# Nanobody design review: what a binder to N-alpha-acetyltransferase 40 needs

The target is N-alpha-acetyltransferase 40 from Atheliaceae, and the binder is a nanobody.

Target sequence: MGPAAIRKANQASTSQLSADVSAAEVIKDSHYRFTVSNSEELTTEDRKVIWDIFESNMRDMYVKSAFGWDPSSKQEELFDKMSRFILCRMSDDSEGGPLVAYTIFRFDREEGEDVAYCYELQVAESSRKRGLGKALMQKLCSIGSKWRMKKAMLTVLKENTAAVKFYTSTGFAVDPTSPEYQSDEDEDWDDEDQDEEYDYVILSKTL

Starting binder sequence: DVQLQASGGGSVQAGGSLRLSCVASQNIFSGYIYGWYRQVPGSQRERVALITSKGDTYAGSVEGRFTISRDNAKNSIYLQMNNLKPEDSAVYYCRAFQGLQYWGQGTQVTVSS

Folding the sequences together gives this model.
């Protein structure tokens, strides 16, 4: 189950991953096309749009966080050869509509479990509040389940209260690996010291 | 993908010093949080020291005695431990975090009285 599943998932082609992703959808009377890509399949323009959306949405929060803002390091992480992309484009006409939302994910192991790790789920400001985030997360979870990942997993900055609310509303809960995770054995936990040390939370959803 | 290799543990008398090392498989970038944690059997793994973009932090029990540092040219993170006490005996783990959490395999520190 463990090493064999992650190995097979990491060998999956984008065509195999796309088999569970709807190619076209109508959401709130707009038409979208979803595709799965890897880093090598992205055009230079795609990389630029993905980065521009990420920077616009996240820079101010990262600058203030314990992670800081390092664009070259972050681009190396996001566009690594192991990264997979669920891309959402508007398709009001023929092919070539603008890229407006995406998920960047990897199959990996965390504490002995196979996970679909969501590095990013981003929606361009002009396309927010249309359900695109939910659609992207549903597709990521569908892929993860098909390829026998135990959970979907992500890290979110506590300052990003809208994202925390979104993930919890879609079935995510605090993961046991989160630094602020509490068990019954630690009911008298001193939350003031722990909250000051961590400005993020790790969330997961069983698949 | 970050792989971490911890080393430098050993046995030492109380009052002594040790230097732990953790070598990363890729460049040390400012966008990661790096740290050292320790664990005694039967207890939870606890934070010892972190390097963050906001500065270095330490657990109160080690402040003034331990120093975390990094050497980007060697892709390494260090923990200098001075004035060691028997209570510092534990397995020490290094960690790198920006997305998934990556842990070293641990190095044993034993401080005898």
């Amino acid at each position: 189950m463990g090493p064999a599943a992650i190995r097979k998932a990491n060998q999956a082609s984008t065509s195999q991953l796309s088999a569970d992703v709807s190619a076209a959808e109508v959401i709130k009377d707009s038409h979208y096309r979803f595709t799965v890509s890897n880093s090598e399949e992205l055009t230079t323009e795609d990389r630029k749009v993905i980065w521009d959306i990420f920077e616009s949405n996240m820079r101010d929060m990262y600058v203030k966080s314990a992670f800081g803002w390092d664009p070259s390091s972050k681009q190396e992480e996001l566009f690594d050869k192991m990264s997979r992309f669920i891309l959402c484009r508007m398709s009001d006409d023929s092919e070539g509509g603008p890229l407006v939302a995406y998920t960047i994910f990897r199959f990996d192991r965390e504490e002995g479990e196979d996970v679909a790790y969501c590095y990013e789920l981003q929606v361009a400001e002009s396309s927010r509040k249309r359900g695109l985030g939910k659609a992207l997360m549903q597709k990521l979870c569908s892929i993860g389940s098909k390829w026998r990942m135990k959970k979907a997993m992500l890290t979110v900055l506590k300052e990003n209260t809208a994202a925390v609310k979104f993930y919890t509303s879609t079935g995510f809960a605090v993961d046991p690996t989160s630094p602020e995770y509490q068990s019954d054995e630690d009911e008298d936990w001193d939350d003031e010291d722990q909250d000051e040390e961590y400005d993020y939370v790790i969330l997961s959803k069983t698949l | 993908d970050v792989q971490l290799q911890a080393s430098g543990g050993g046995s030492v008398q109380a009052g002594g010093s040790l230097r732990l090392s953790c070598v990363a498989s890729q460049n040390i970038f400012s966008g990661y949080i790096y740290g050292w944690y320790r664990q005694v059997p039967g207890s939870q793994r606890e934070r010892v020291a972190l390097i963050t973009s906001k500065g270095d932090t330490y657990a109160g029990s080690v402040e003034g005695r331990f120093t975390i540092s990094r050497d980007n040219a060697k892709n390494s993170i260090y923990l200098q431990m001075n004035n060691l006490k028997p209570e510092d005996s534990a397995v020490y783990y290094c960690r790198a975090f920006q997305g998934l959490q990556y842990w070293g395999q641990g190095t044993q520190v034993t401080v005898s009285s």

Every structure and every outcome below was computed, not measured, and any of them could be wrong.

## 1. S53F and G99F

Consider S53F in CDR2 with G99F in CDR3. Relative to the parent, here the starting design, the predicted affinity was lowered. In the parent, S53 hydrogen-bonded to the backbone of the target's S65, A66 and G68, and also paired backbone to backbone with A66. G99 made a backbone hydrogen bond to the target's Y117. The variant's predicted complex was too uncertain to show what replaced them. Two bulky rings where small residues had sat may be the problem, but the swaps were not separated. The parent stayed.

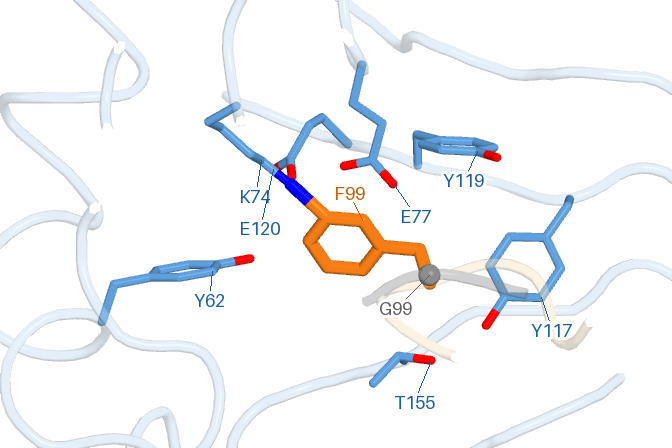
Close-up of G99F, with the old side chain in gray, the new one in orange and target residues Y62, K74, E77, Y117, Y119, E120 and T155 in blue. These views use one predicted model apiece and draw its polar contacts as dashes; the description keeps to bonds found in a majority of the models.

## 2. Y32W and G99M

With Y32W in CDR1 and G99M in CDR3, binding was expected to decrease relative to the parent. W32 made only slight contact with the target's S73, much as Y32 had with S73 and E77. M99 kept the backbone hydrogen bond to Y117, added one to T155, and packed against Y117 and Y119. Q98 also gained a hydrogen bond to E77. These contacts look richer, so they don't explain the loss. The parent stayed.

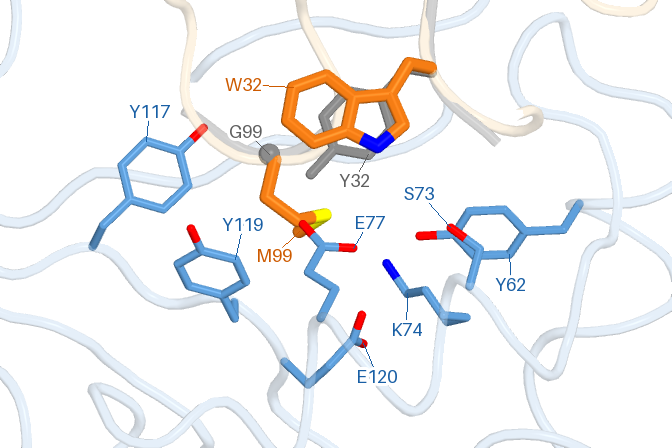
Close-up of Y32W and G99M, with target residues S73, K74, E77, Y62, Y117, Y119 and E120.

## 3. S30K and Q98S

The predicted affinity of the S30K and Q98S variant, set against the parent, came out about even. In CDR1, S30 had hydrogen-bonded to the target's D70; K30 only brushed D70 and S73. In CDR3, Q98 had packed on E77, while the shorter S98 hydrogen-bonded to it. One polar contact faded as another appeared, which may be why the two designs were hard to tell apart. Neither swap was carried forward.

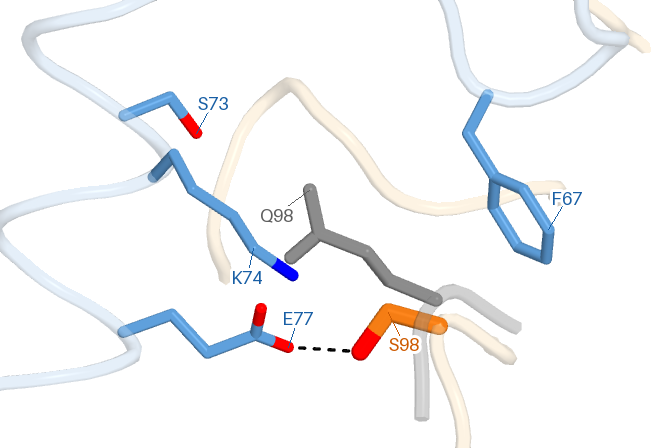
Close-up of Q98S, with target residues F67, S73, K74 and E77.

## 4. Y32G, S53A and L100R

Here's my read on Y32G, S53A and L100R together: probably a large gain in affinity, by prediction. G32 left only light contact with the target's A66 and F67. A53 gave up the serine side chain's hydrogen bonds but kept the backbone pairing with A66. In CDR3, L100 had packed on D108 and Y117; R100 kept both, added Y119, formed salt bridges with D108 and E110, and hydrogen-bonded to the backbone of R109. A positive charge plausibly suits this acidic patch, though no variant isolated it. All three swaps became part of the new parent.

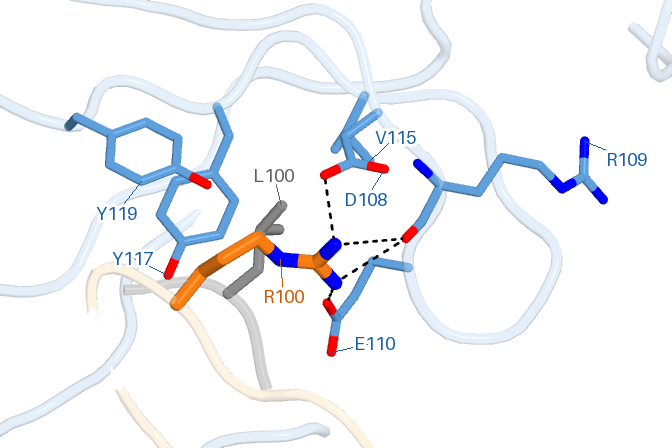
Close-up of L100R, with target residues D108, R109, E110, V115, Y117 and Y119.

## 5. G99R and R100Y

Consider G99R with R100Y, neighbors in CDR3. Relative to the parent, predicted affinity was lowered by a wide margin. G99 had been making a backbone hydrogen bond to the target's E77, and R100 held the salt bridges with D108 and E110. The variant's placement was too uncertain to read new contacts. Tyrosine has no positive charge to offer those two acids, which may account for part of the drop; G99R could account for the rest. The parent stayed.

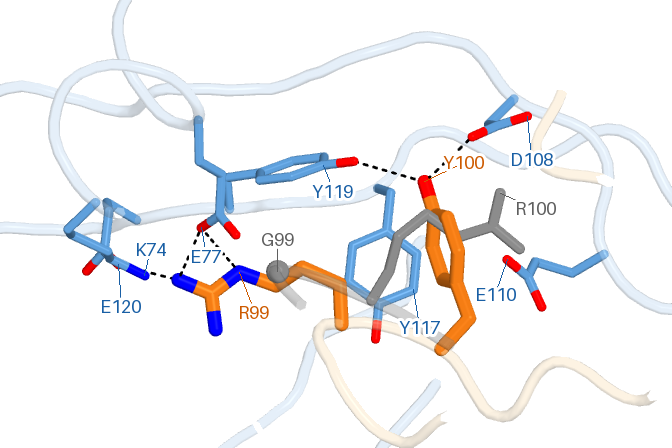
Close-up of G99R and R100Y, with target residues K74, E77, D108, E110, Y117, Y119 and E120.

## 6. I33P and A53T

With I33P in CDR1 and A53T in CDR2, binding was expected to decrease greatly relative to the parent. I33 had packed on the target's A66, F67 and Y200, and A53 had paired backbone to backbone with A66. No dependable arrangement was predicted for the variant, so the fate of those contacts is unknown. Proline's rigid ring may have disturbed the CDR1 loop, but A53T could equally be at fault. The parent stayed.

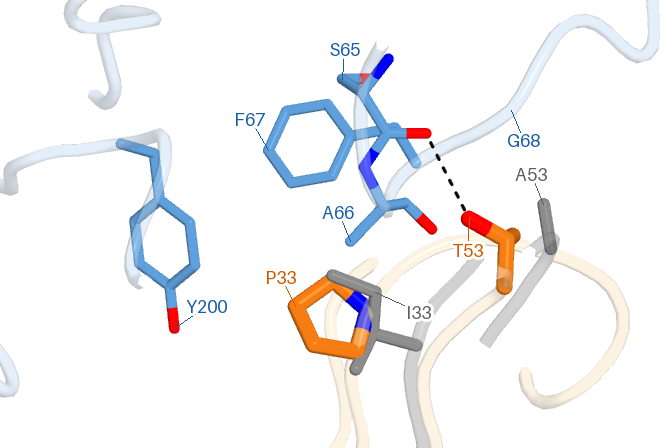
Close-up of I33P and A53T, with target residues S65, A66, F67, G68 and Y200.

## 7. G32R and F97Y

The predicted affinity of the G32R and F97Y variant came out far behind the parent. R32 in CDR1 reached toward the target's F67, G68, D70, S73, K74 and E77 without firm contact with any. F97 in CDR3 had packed on F67, T155, Y200 and I202; Y97 kept F67 and T155, hydrogen-bonded to T155, and lost the other two. Tyrosine's added polarity may sit poorly in a largely hydrophobic spot, though the pair can't be untangled. The parent stayed.

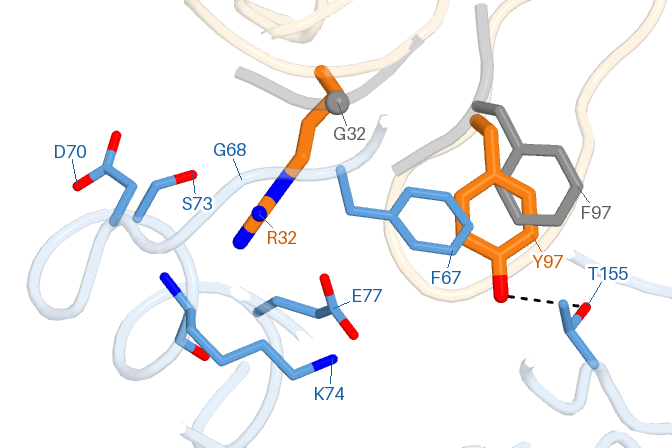
Close-up of G32R and F97Y, with target residues F67, G68, D70, S73, K74, E77 and T155.

## 8. F97V and G99S

Here's my read on F97V with G99S, both in CDR3: probably a gain in affinity, by prediction. V97 still packed on the target's F67 and Y200 but let go of T155 and I202. S99 kept the backbone hydrogen bond to E77 and added another to T155; its side chain hydrogen-bonded to K74 and E77, and it packed on Y119. A small polar side chain seems to suit the space beside K74 and E77, though F97V may have helped too. Both swaps were carried forward.

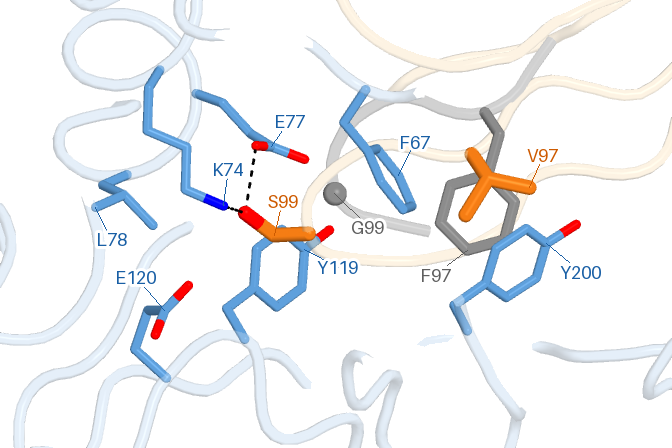
Close-up of F97V and G99S, with target residues F67, K74, E77, L78, Y119, E120 and Y200.

## 9. G31D and G32R

Consider G31D with G32R, side by side in CDR1. Relative to the parent, predicted affinity was neither clearly raised nor lowered. D31 packed on the target's D70 and hydrogen-bonded to S73, where G31 had only grazed both. R32 lightly touched F67. D31 also put a negative charge close to D70's, and that repulsion may have offset the new hydrogen bond. Neither swap was carried forward.

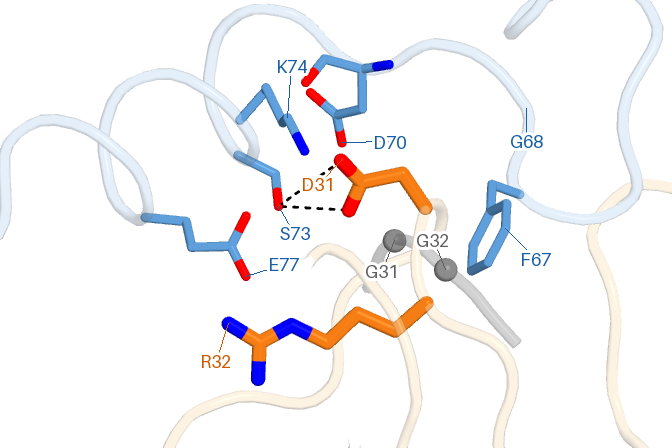
Close-up of G31D and G32R, with target residues F67, G68, D70, S73, K74 and E77.

## 10. S30R and Y102D

With S30R in CDR1 and Y102D in CDR3, binding was expected to decrease greatly relative to the parent. S30 had made only light contact with the target's D70 and S73, while Y102 hydrogen-bonded to Y119. The variant's predicted complex was too uncertain to yield contacts. Aspartate is much smaller than tyrosine and may not replace that bond, but S30R was never tested apart from it. The parent stayed.

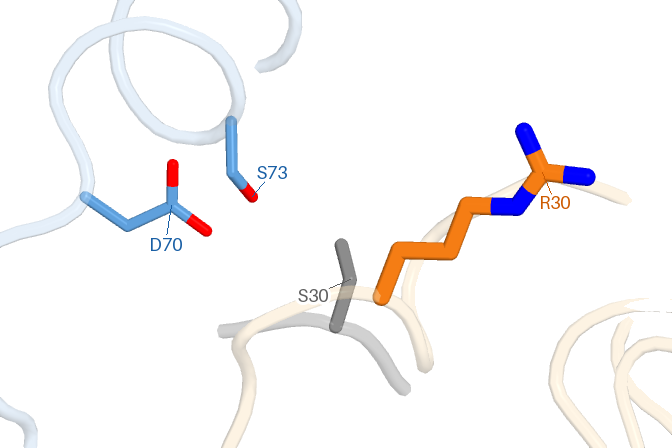
Close-up of S30R, laid onto the earlier design's pose, with target residues D70 and S73.

## 11. I33V and Y34T

The predicted affinity of the I33V and Y34T variant came out ahead of the parent. V33 packed on the same target residues as I33: A66, F67 and Y200. Position 34 had no steady target contact before or after. Nearby, G32 gained a backbone-to-backbone hydrogen bond with F67, and Q98 now packed on K74 and hydrogen-bonded to E77. Slightly smaller valine may simply fit better, but Y34T could have contributed. Both swaps were carried forward.

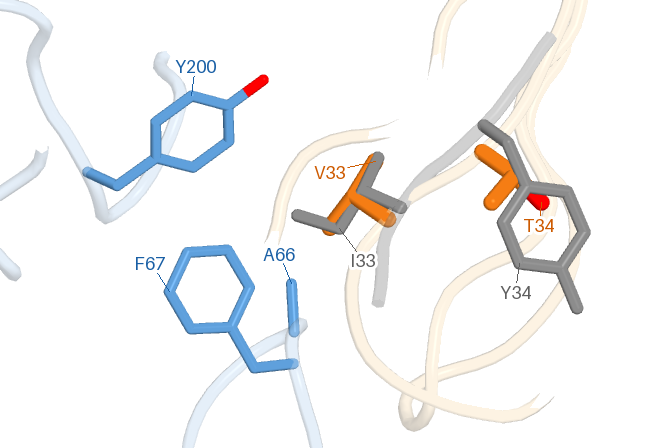
Close-up of I33V and Y34T, with target residues A66, F67 and Y200.

## 12. S30A and K54A

Here's my read on S30A with K54A: probably no real difference in predicted affinity. A30 kept S30's light contact with the target's D70 and S73. In CDR2, K54 had packed on S65 and A66 and formed a salt bridge with D199; A54 made no steady contact. N27 gained a backbone hydrogen bond to S73. The K54 salt bridge may therefore contribute little, unless other changes masked its loss. Neither swap was carried forward.

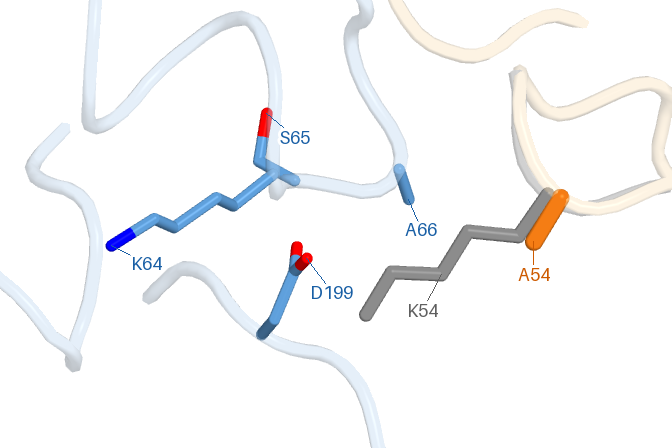
Close-up of K54A, with target residues K64, S65, A66 and D199.

## 13. G32L, V33G and Q101E

Consider G32L and V33G in CDR1 with Q101E in CDR3. Relative to the parent, predicted affinity was lowered by a wide margin, and the binder shifted on the target. L32 packed on A66 and moved its backbone pairing there from F67. G33 lost V33's contacts with A66, F67 and Y200. Q101 had bonded to E110 and Y117; E101 turned to Y200 instead. Glycine has no side chain to fill V33's hydrophobic site, a likely but unisolated cost. The parent stayed.

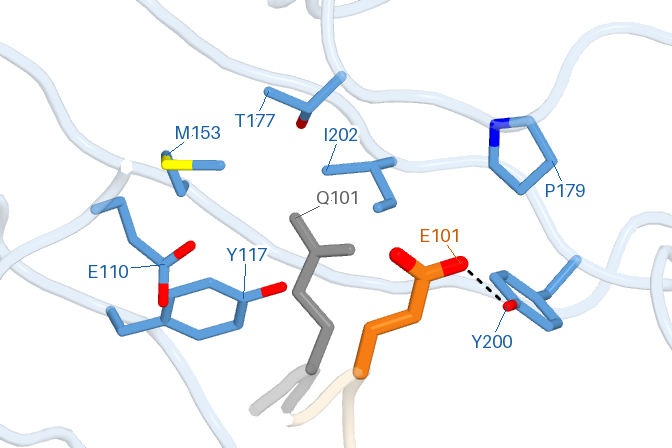
Close-up of Q101E, with target residues E110, Y117, M153, T177, P179, Y200 and I202.

## 14. V33L, L50F and S99D

With V33L, L50F and S99D, binding was expected to decrease greatly relative to the parent. L33 kept V33's packing on the target's A66, F67 and Y200. In CDR2, F50 lost L50's contact with Y198. In CDR3, D99 gained a salt bridge with K74 and a hydrogen bond to Y62, but its negative charge sat close to E77 and E120. That repulsion may have outweighed the salt bridge, though the other swaps may share the blame. The parent stayed.

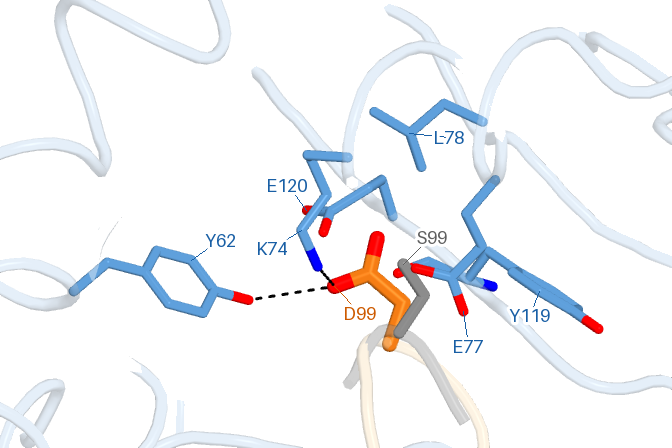
Close-up of S99D, with target residues Y62, K74, E77, L78, Y119 and E120.

## 15. S30T, K54G and S99V

The predicted affinity of the S30T, K54G and S99V variant came out far behind the parent. T30 touched the target's D70 and S73 as lightly as S30 had, and G54 dropped K54's packing and its salt bridge with D199. V99 packed on K74, E77, L78 and Y119 and kept the backbone bond to T155, but not the one to E77. Valine's side chain can't replace serine's hydrogen bonds to K74 and E77, which may have mattered. The parent stayed.

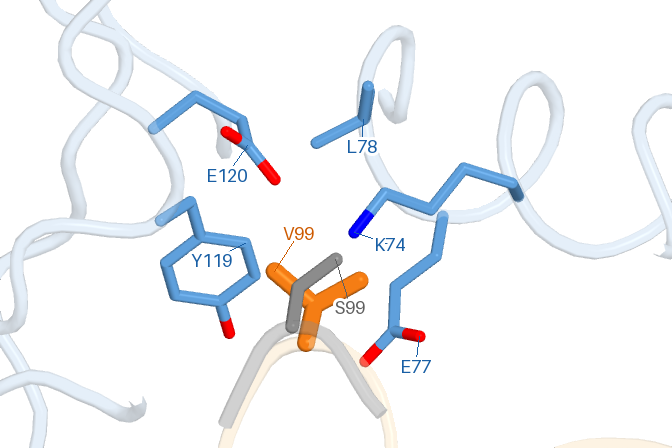
Close-up of S99V, with target residues K74, E77, L78, Y119 and E120.

## 16. T57Y, S99I and R100Y

Here's my read on T57Y, S99I and R100Y: probably a large loss in affinity, by prediction. In CDR2, T57 had no steady contact, while Y57 packed on the target's W189, D193 and E197 and hydrogen-bonded to E196. I99 packed on K74, Y119 and E120 but lost S99's side-chain hydrogen bonds. Y100 stayed against D108, Y117 and Y119 without R100's salt bridges to D108 and E110. Losing that charge may have cost more than Y57 returned. The parent stayed.

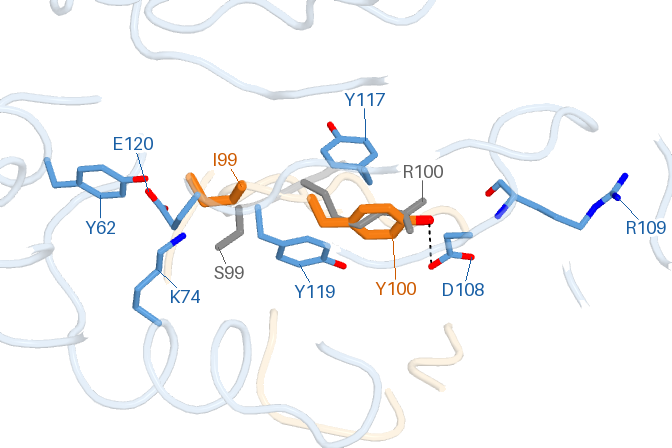
Close-up of S99I and R100Y, with target residues Y62, K74, D108, R109, Y117, Y119 and E120.

## 17. G31T, V33I and Y102H

Consider G31T and V33I in CDR1 with Y102H in CDR3. Relative to the parent, predicted affinity was lowered. T31 packed on the target's D70 and S73 and hydrogen-bonded to S73. I33 kept V33's three packing partners. H102 had no steady contact, where Y102 had hydrogen-bonded to E77 and Y119. Losing those bonds may outweigh T31's gain, but the trio was not separated. The parent stayed.

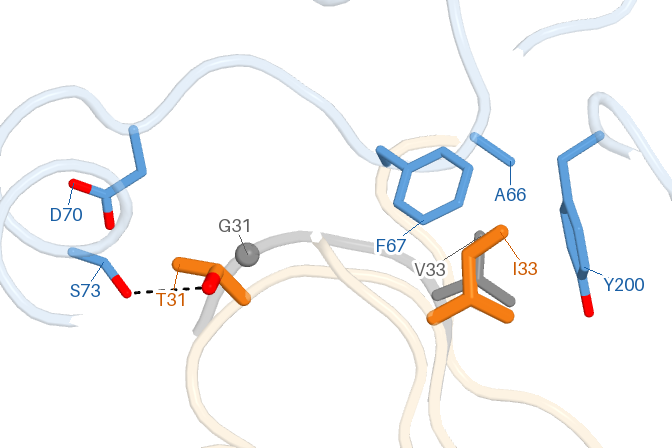
Close-up of G31T and V33I, with target residues A66, F67, D70, S73 and Y200.

## 18. T57N and S99K

With T57N in CDR2 and S99K in CDR3, binding was expected to decrease greatly relative to the parent. Neither T57 nor N57 made steady contact. K99 kept backbone hydrogen bonds to the target's E77 and T155, formed a salt bridge with E120, and hydrogen-bonded to the backbone of Y119. It lost S99's side-chain bonds to K74 and E77. Lysine may be too large for serine's place, though T57N was not ruled out. The parent stayed.

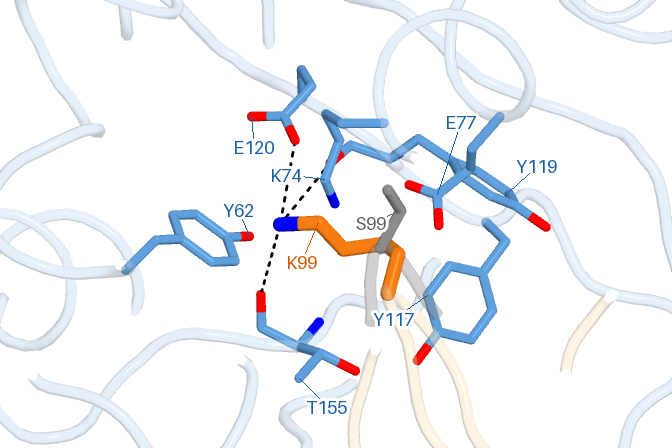
Close-up of S99K, with target residues Y62, K74, E77, Y117, Y119, E120 and T155.

## The overall best design

The best design was the one from the eleventh trial, predicted to bind far better than the start. It carries Y32G, I33V, Y34T, S53A, F97V, G99S and L100R.

Final binder sequence: DVQLQASGGGSVQAGGSLRLSCVASQNIFSGGVTGWYRQVPGSQRERVALITAKGDTYAGSVEGRFTISRDNAKNSIYLQMNNLKPEDSAVYYCRAVQSRQYWGQGTQVTVSS

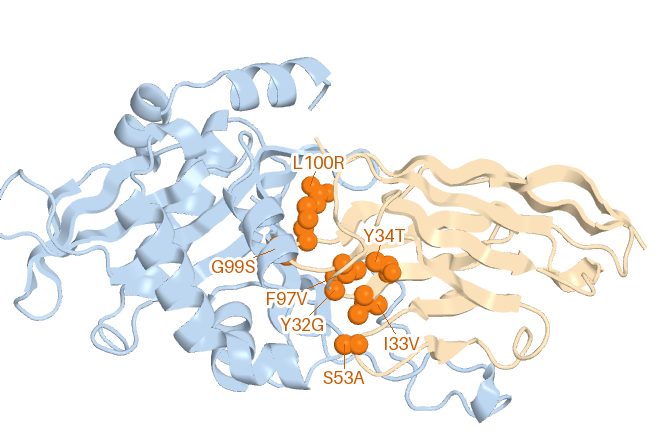
The whole final complex, with the target in pale blue, the binder in pale orange and the side chains that differ from the start as orange spheres.

## What this target wants from a binder

The predictions favor a CDR3 that matches three neighboring surfaces. At 100, they favor arginine facing the target's D108 and E110; both variants that replaced it with tyrosine fell far behind, each alongside other swaps. At 99, they favor serine, small enough to fit and polar enough to bond with K74 and E77. Every larger residue tried there, whether charged or hydrophobic, came in a losing variant. At 97, a compact hydrophobic side chain such as valine suits F67 and Y200.

CDR1 and CDR2 supply the rest. Position 33 favors a modest aliphatic side chain against A66, F67 and Y200; avoid glycine or proline. Position 53 favors alanine, which keeps the backbone pairing with A66; threonine and phenylalanine both appeared in losing variants. Keep Y102 for its bonds to E77 and Y119, and Q101 beside E110, where a glutamate would add like charge.

Other positions look more forgiving. K54 could become alanine, and position 30 lysine or alanine, within pairs that broke even. Arginine at 32 broke even once and lost badly once, in different company. Since most swaps were tested together, these preferences are best treated as leads to test one at a time.